# Side-chain preferences of a minibinder against acylphosphatase

An arginine marks the binding site on this Bacillaceae acylphosphatase, its positive charge lying just beyond a glycine-containing loop. The ligand studied here is a helical minibinder of 71 residues. All structures and effects on binding are computed rather than measured, and they may be mistaken.

Target sequence: MIRYEAIISGRVQGVGFRVFTQAQAVERSLTGWVKNEANGDVHLEVQGEEATVYRFLDRVKQAQFPAKVDSFQTTKLDTVENEKDFKIK

Starting binder: SRIKRLITRMYALGAAMMRLIDAKTGLERLKELLEKFRKTVKEFKKIAPPEMVEDFEMGVKWIEEYVKKNQ

In silico complex, binder last:
């Protein structure tokens, strides 16, 4: 079990990016959350099996929306207990 | 599922609209796609959690503003 934060910059709000991200996490049995930040970034935390988390992050980084990902910054976090779902905040 | 099919349709419409916007062309086609997108978001709102709907409603508003400014 590992946990990561990602800060995603570019044209990433208003095109269903949070919904896409949630779907990718749910398909992989990952937990966490995703939210839009006031500065236009998308901010997420994700937790689960190590290889699966890395595949998720890679898939989200390479999402082909009408949006453009300009920056994708990740940071490893401590895991949390009893997280059951992946929420859109 | 129905939710998945609606999401897939909204992504396809969104992608088509953004291609026109990026190319700065096809305003009449963009209006047609926007109307289809708006209707699809309305159907999605009937069955989806509000936080999911918000992402697409933001998209509707953004494209409406673009159309208004470029008429």
């Amino acid at each position: 079990m590992i946990r990561y934060e990602a800060i995603i910059s570019g044209r990433v709000q208003g095109v269903g990016f949070r919904v896409f991200t949630q779907a990718q996490a749910v398909e992989r049995s990952l937990t966490g959350w995703v939210k839009n930040e006031a500065n236009g970034d998308v901010h997420l935390e994700v937790q689960g099996e190590e290889a699966t988390v890395y595949r998720f992050l890679d898939r989200v980084k390479q999402a082909q929306f009408p949006a453009k990902v300009d920056s994708f910054q990740t940071t490893k976090l401590d895991t949390v207990e009893n997280e059951k779902d992946f929420k859109i905040k | 599922s129905r939710i998945k099919r609606l999401i897939t349709r909204m992504y396809a419409l969104g992608a088509a609209m953004m291609r026109l916007i990026d190319a700065k062309t096809g305003l009449e086609r963009l209006k047609e796609l926007l109307e289809k997108f708006r209707k699809t978001v309305k159907e999605f709102k009937k069955i989806a959690p509000p936080e999911m709907v918000e992402d697409f409603e933001m998209g509707v508003k953004w494209i409406e503003e673009y159309v208004k400014k470029n008429q």

In the starting model, the binder's first helix reaches target residues Arg11, Gly16, Phe20, Phe65 and Pro66, while its third helix meets Gln13, Gly16, Arg18, Val19 and Ile88. Each round makes a mutation in the incumbent, the best design so far, and compares the two.

Round 1. E54A, in the third helix, comes out behind in the prediction. The binder's Glu54 forms a salt bridge with target Arg18, whereas the alanine variant cannot be placed reliably on the target. Loss of the charge pair is the likely cause, and Glu54 stays.

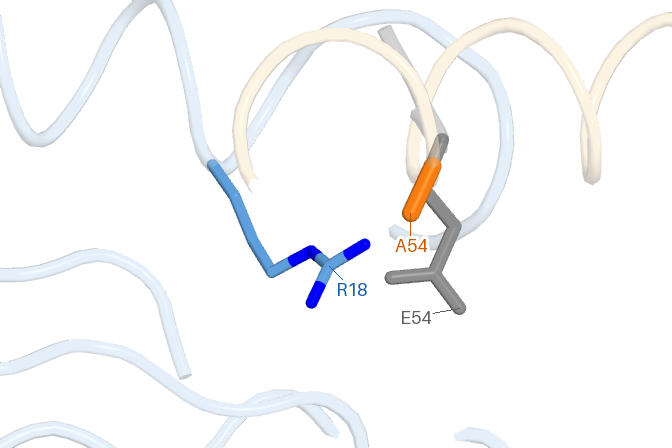
E54A beside target Arg18, with the old side chain in gray, the new one in orange and the target in blue. In every panel, a dashed line is a polar contact in that particular model; the description keeps to bonds found in a majority of the models.

Round 2. With E51D, also in the third helix, the prediction falls behind the incumbent. Glu51 rests against target Ile88, and no dependable binding mode emerges with aspartate. Because the charge is unchanged, the shorter reach or aspartate's lower helix propensity may be responsible. Glutamate is retained.

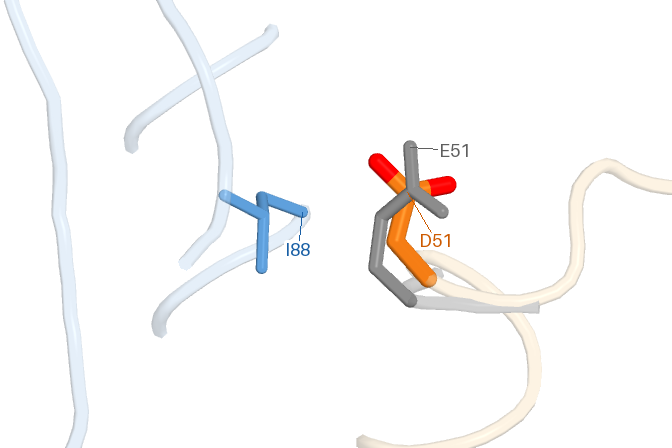
E51D, shown with target Ile88.

Round 3. F56I finishes about level with the incumbent and is not adopted. From the third helix, Phe56 covers target Gly16 and Val19; with isoleucine, the binder sits differently and this position meets target Pro66. The tie is therefore between distinct arrangements, and does not show that isoleucine can fill the ring's role.

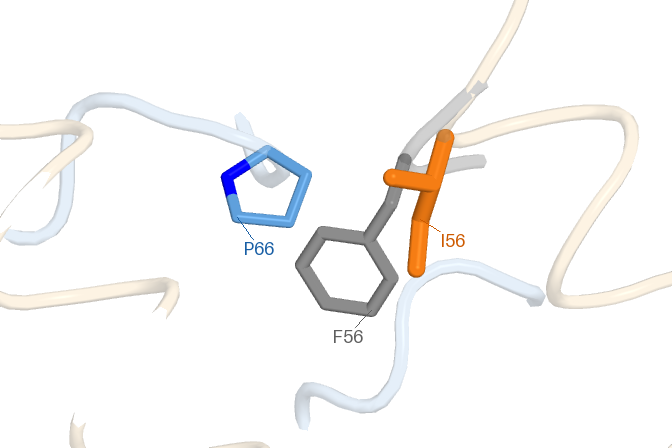
F56I near target Pro66, with the old binder superimposed on the new pose.

Round 4. I63V comes out far ahead in the prediction and becomes the incumbent. Neither isoleucine nor valine keeps a stable contact with the target from this third-helix position, so the contacts do not explain the gain. A side chain shorter by one carbon might let the binder's helices settle together differently.

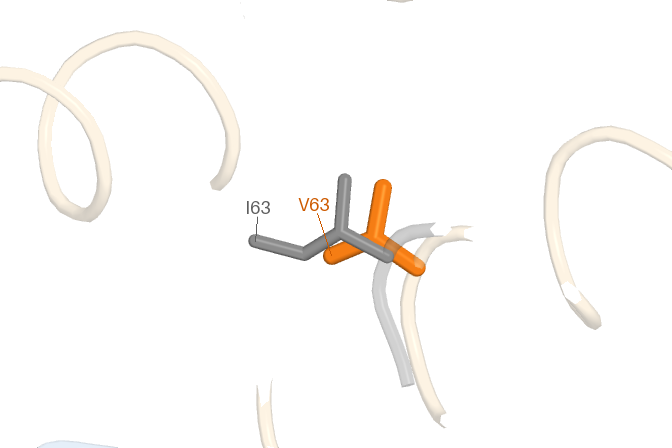
I63V, with no target residue near enough to be drawn.

Round 5. The prediction puts Y11H, in the first helix, far behind. The binder's Tyr11 lies against target Gly16 and hydrogen-bonds to the backbone of Gly16 and Phe20. Histidine keeps the bond to Gly16 but loses the packing and the bond to Phe20, probably because its smaller ring cannot span the same distance.

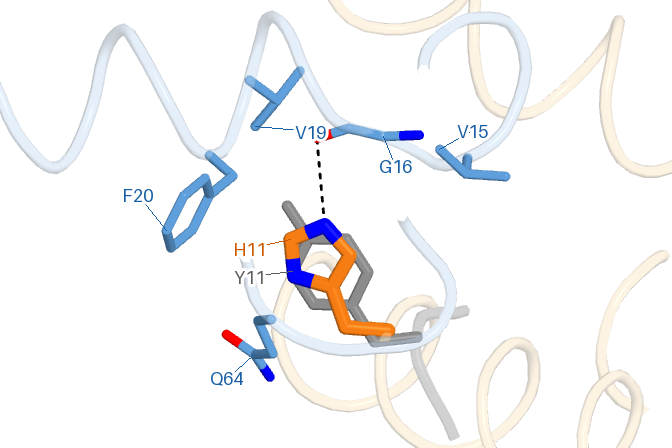
Y11H among target Val15, Gly16, Val19, Phe20 and Gln64.

Round 6. Y11F also lands far behind in the prediction. Phenylalanine presses against target Gly16 and Phe20, but without a hydroxyl it forfeits the backbone hydrogen bonds. Taken with the histidine result, this suggests that the site needs both a full-sized ring and a polar tip. Tyr11 remains.

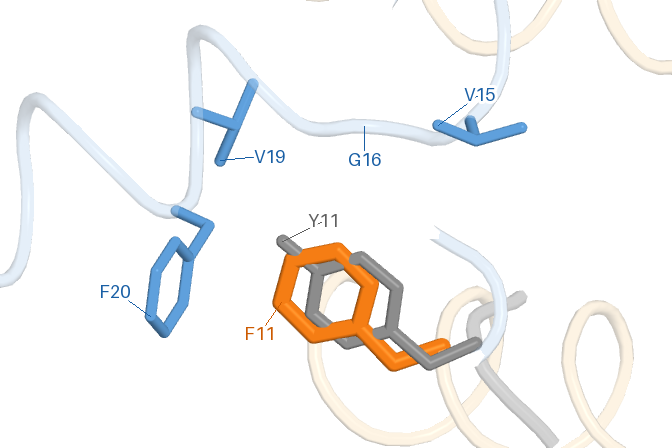
Y11F with target Val15, Gly16, Val19 and Phe20.

Round 7. W62M, in the third helix, moves ahead in the prediction and is carried forward alongside Val63. Trp62 has no persistent contact with the target, while methionine just grazes target Gln13 and Gly14. A flexible chain may fit beside this loop more easily than a rigid indole, although such light contact leaves the explanation uncertain.

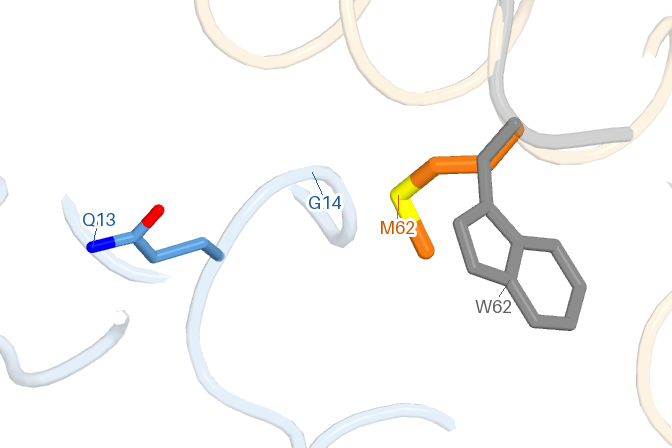
W62M next to target Gln13 and Gly14.

Round 8. For M58E, the predicted result is far behind the incumbent. Met58, in the third helix, leans on target Gln13; glutamate instead makes a salt bridge with target Arg18 and a hydrogen bond to Asn36. These bonds may not repay the lost packing and the cost of stripping water from a carboxylate, especially near the binder's acidic Glu54 and Asp55. Methionine is kept.

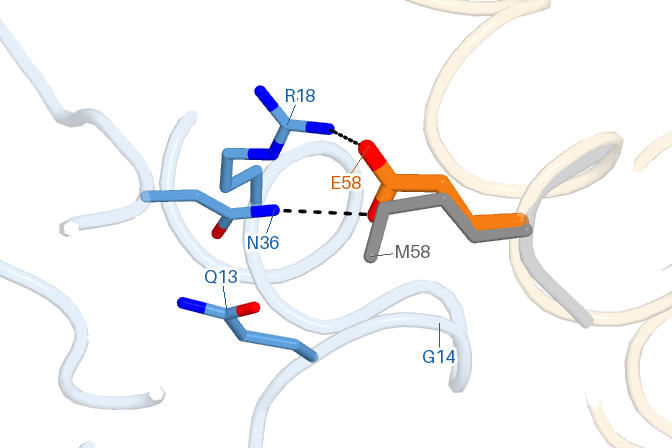
M58E with target Gln13, Gly14, Arg18 and Asn36.

Round 9. D55Y, in the third helix, comes out far behind in the prediction. The binder's Asp55 fits against target Gly16 and Arg18, pairing with the arginine's charge and hydrogen-bonding to its backbone. The tyrosine variant yields no trustworthy complex, plausibly because a large neutral ring replaces a compact anion.

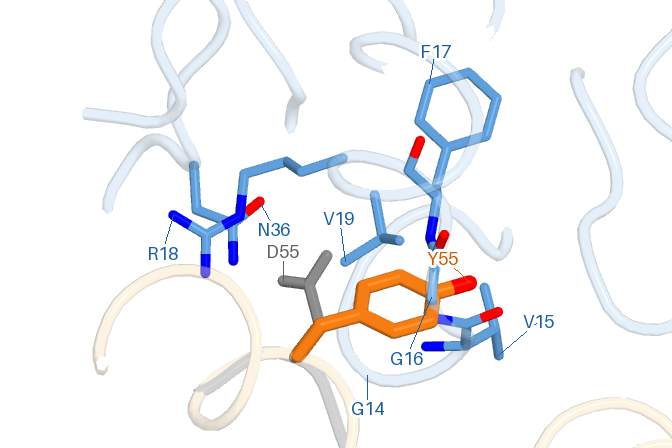
D55Y overlaid on the earlier design's pose, with target Gly14 through Val19 and Asn36.

Round 10. D55W likewise trails far behind in the prediction. Where aspartate engages target Gly16 and Arg18, tryptophan leaves the binder's placement uncertain. It too removes the charge and adds bulk, so these aromatic variants cannot separate the two effects. Asp55 stays.

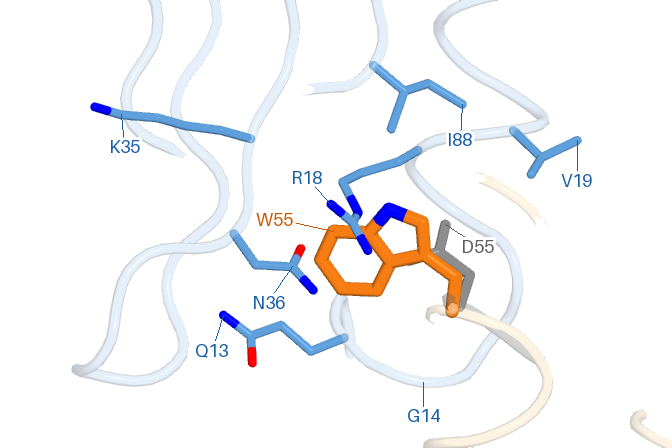
D55W placed on the earlier design's pose, near target residues including Gly14, Arg18 and Asn36.

Round 11. M18W, in the first helix, comes out ahead in the prediction and joins the incumbent. Tryptophan touches the same target residues as methionine, namely Arg11, Phe65 and Pro66, but its broad face may suit them better, since indoles pack well against arginine, aromatic rings and proline. The binder's Asp55 also shifts. It gives up its packing and backbone bond with target Arg18, keeps the salt bridge, settles against Gly14 and gains hydrogen bonds to the backbone of Gly14 and Val15. Either change could contribute.

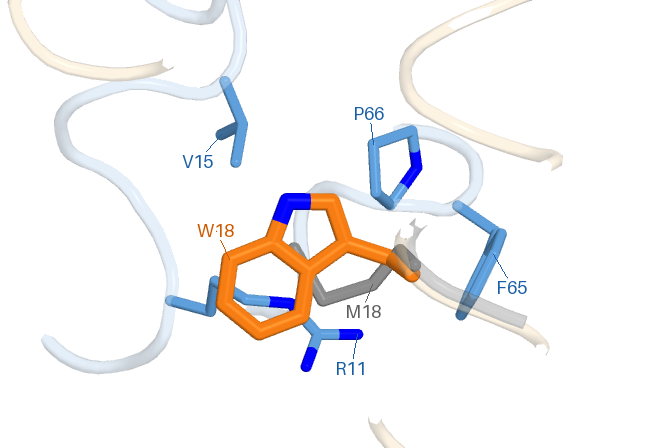
M18W among target Arg11, Val15, Phe65 and Pro66.

Round 12. M52E leaves the prediction essentially unchanged, and the incumbent stands. Both side chains contact target Val19 from the third helix, glutamate presumably through its hydrocarbon stem. The hydrogen bond that the incumbent's Asp55 makes to target Asn36 disappears, without an evident net cost.

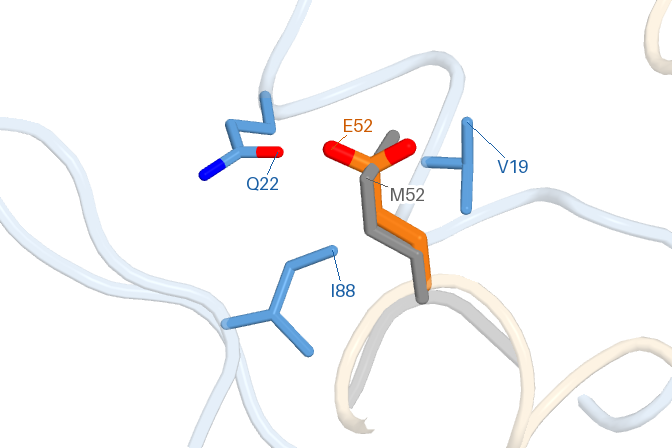
M52E beside target Val19, Gln22 and Ile88.

Round 13. D55N drops far behind in the prediction. In the incumbent, Asp55 hydrogen-bonds to the backbone of target Gly14, Val15 and Gly16, bonds to Asn36 and pairs with Arg18. Asparagine is nearly the same size, yet gives no reliable docked arrangement. This points to a need for the carboxylate itself, which can accept bonds from backbone NH groups while balancing the arginine.

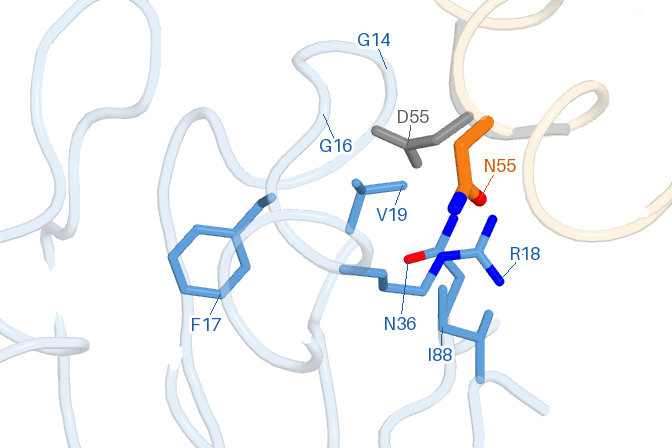
D55N superimposed on the earlier design's pose, with target residues including Gly14, Gly16, Arg18 and Asn36.

Round 14. With T8S, in the first helix, the prediction is roughly even. Neither residue holds a lasting contact with the target, consistent with a methyl group that matters little to the interface. Thr8 is retained.

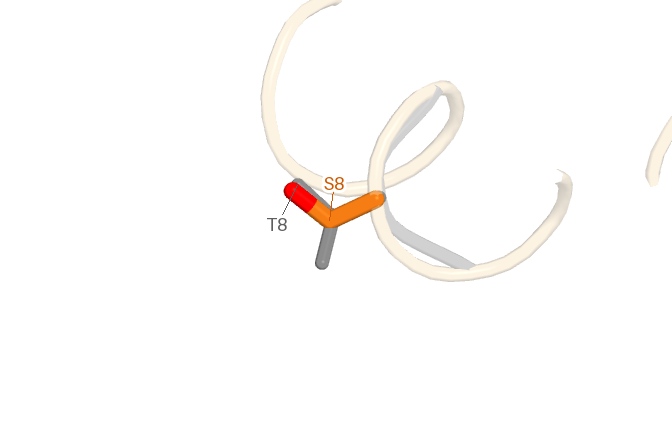
T8S, with no target residue close enough to appear.

Round 15. The prediction places D55I far behind the incumbent. Isoleucine offers nothing to replace aspartate's bonds to the target loop, Arg18 and Asn36, and the variant has no well-defined position on the target. Loss of the carboxylate is common to every replacement tried here and is the simplest explanation for them all.

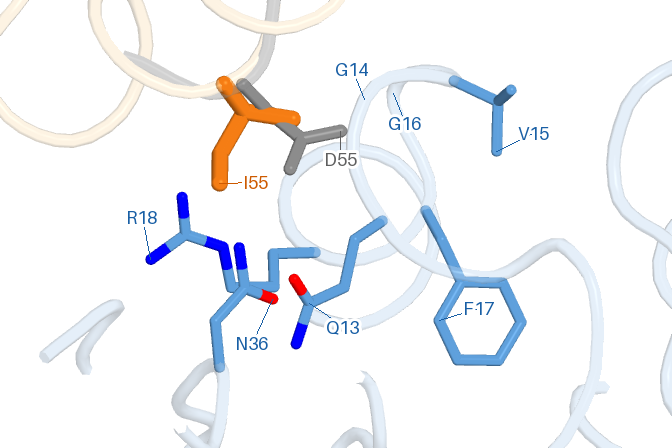
D55I set on the earlier design's pose, with target Gln13 through Arg18 and Asn36.

Round 16. D22E, in the first helix, comes out about level in the prediction and is not carried forward. Both acids form a salt bridge with target Arg11. The longer glutamate also reaches target Phe65, but that added contact brings no clear benefit.

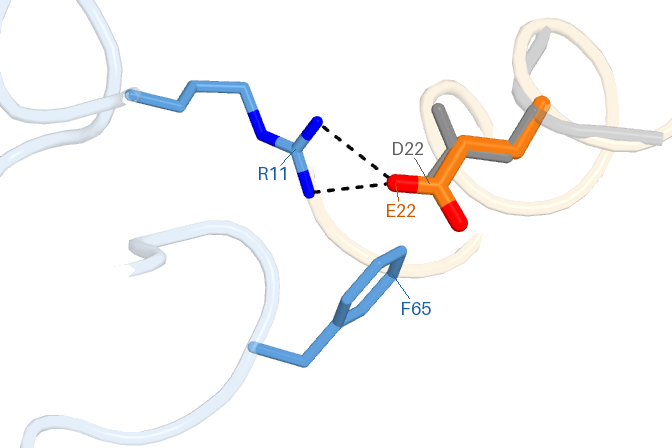
D22E with target Arg11 and Phe65.

The best design overall is the incumbent from round 11, which combines I63V, W62M and M18W. It comes out far ahead of the start in the prediction, and its interface is modelled with confidence.

Final binder: SRIKRLITRMYALGAAMWRLIDAKTGLERLKELLEKFRKTVKEFKKIAPPEMVEDFEMGVKMVEEYVKKNQ

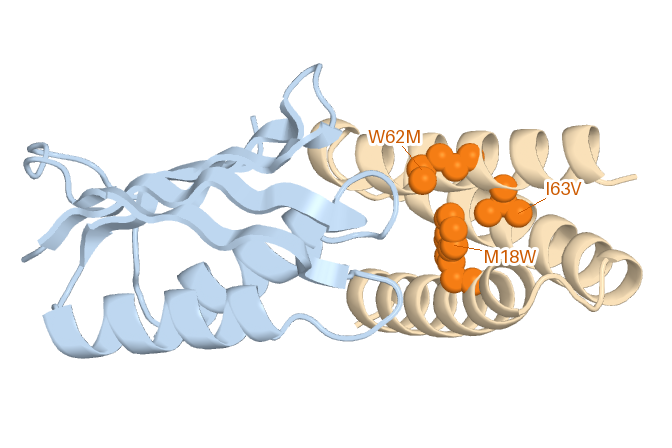
The whole final complex, with the target in pale blue, the binder in pale orange and the side chains that differ from the start as orange spheres.

The predictions favor, above all, side chains that bond to the target's backbone around Gly16. Binder position 55 calls for aspartate, which also pairs with target Arg18, and position 11 for tyrosine, with both its ring and its hydroxyl. Around them, the preferred binder residues are Glu54 facing target Arg18, Glu51 against Ile88 and Met58 over Gln13 and Gly14. At the patch formed by target Arg11, Phe65 and Pro66, tryptophan is favored over methionine at binder position 18, and either acid serves at 22.

Positions with little or no target contact also matter, with the smaller Met62 and especially Val63 preferred, while binder position 52 accepts methionine or glutamate. For predicted binding, the changes to avoid are removing the charge at 54 or 55, shortening Glu51, replacing Tyr11 with histidine or phenylalanine, and putting glutamate at 58, even though it forms new polar bonds.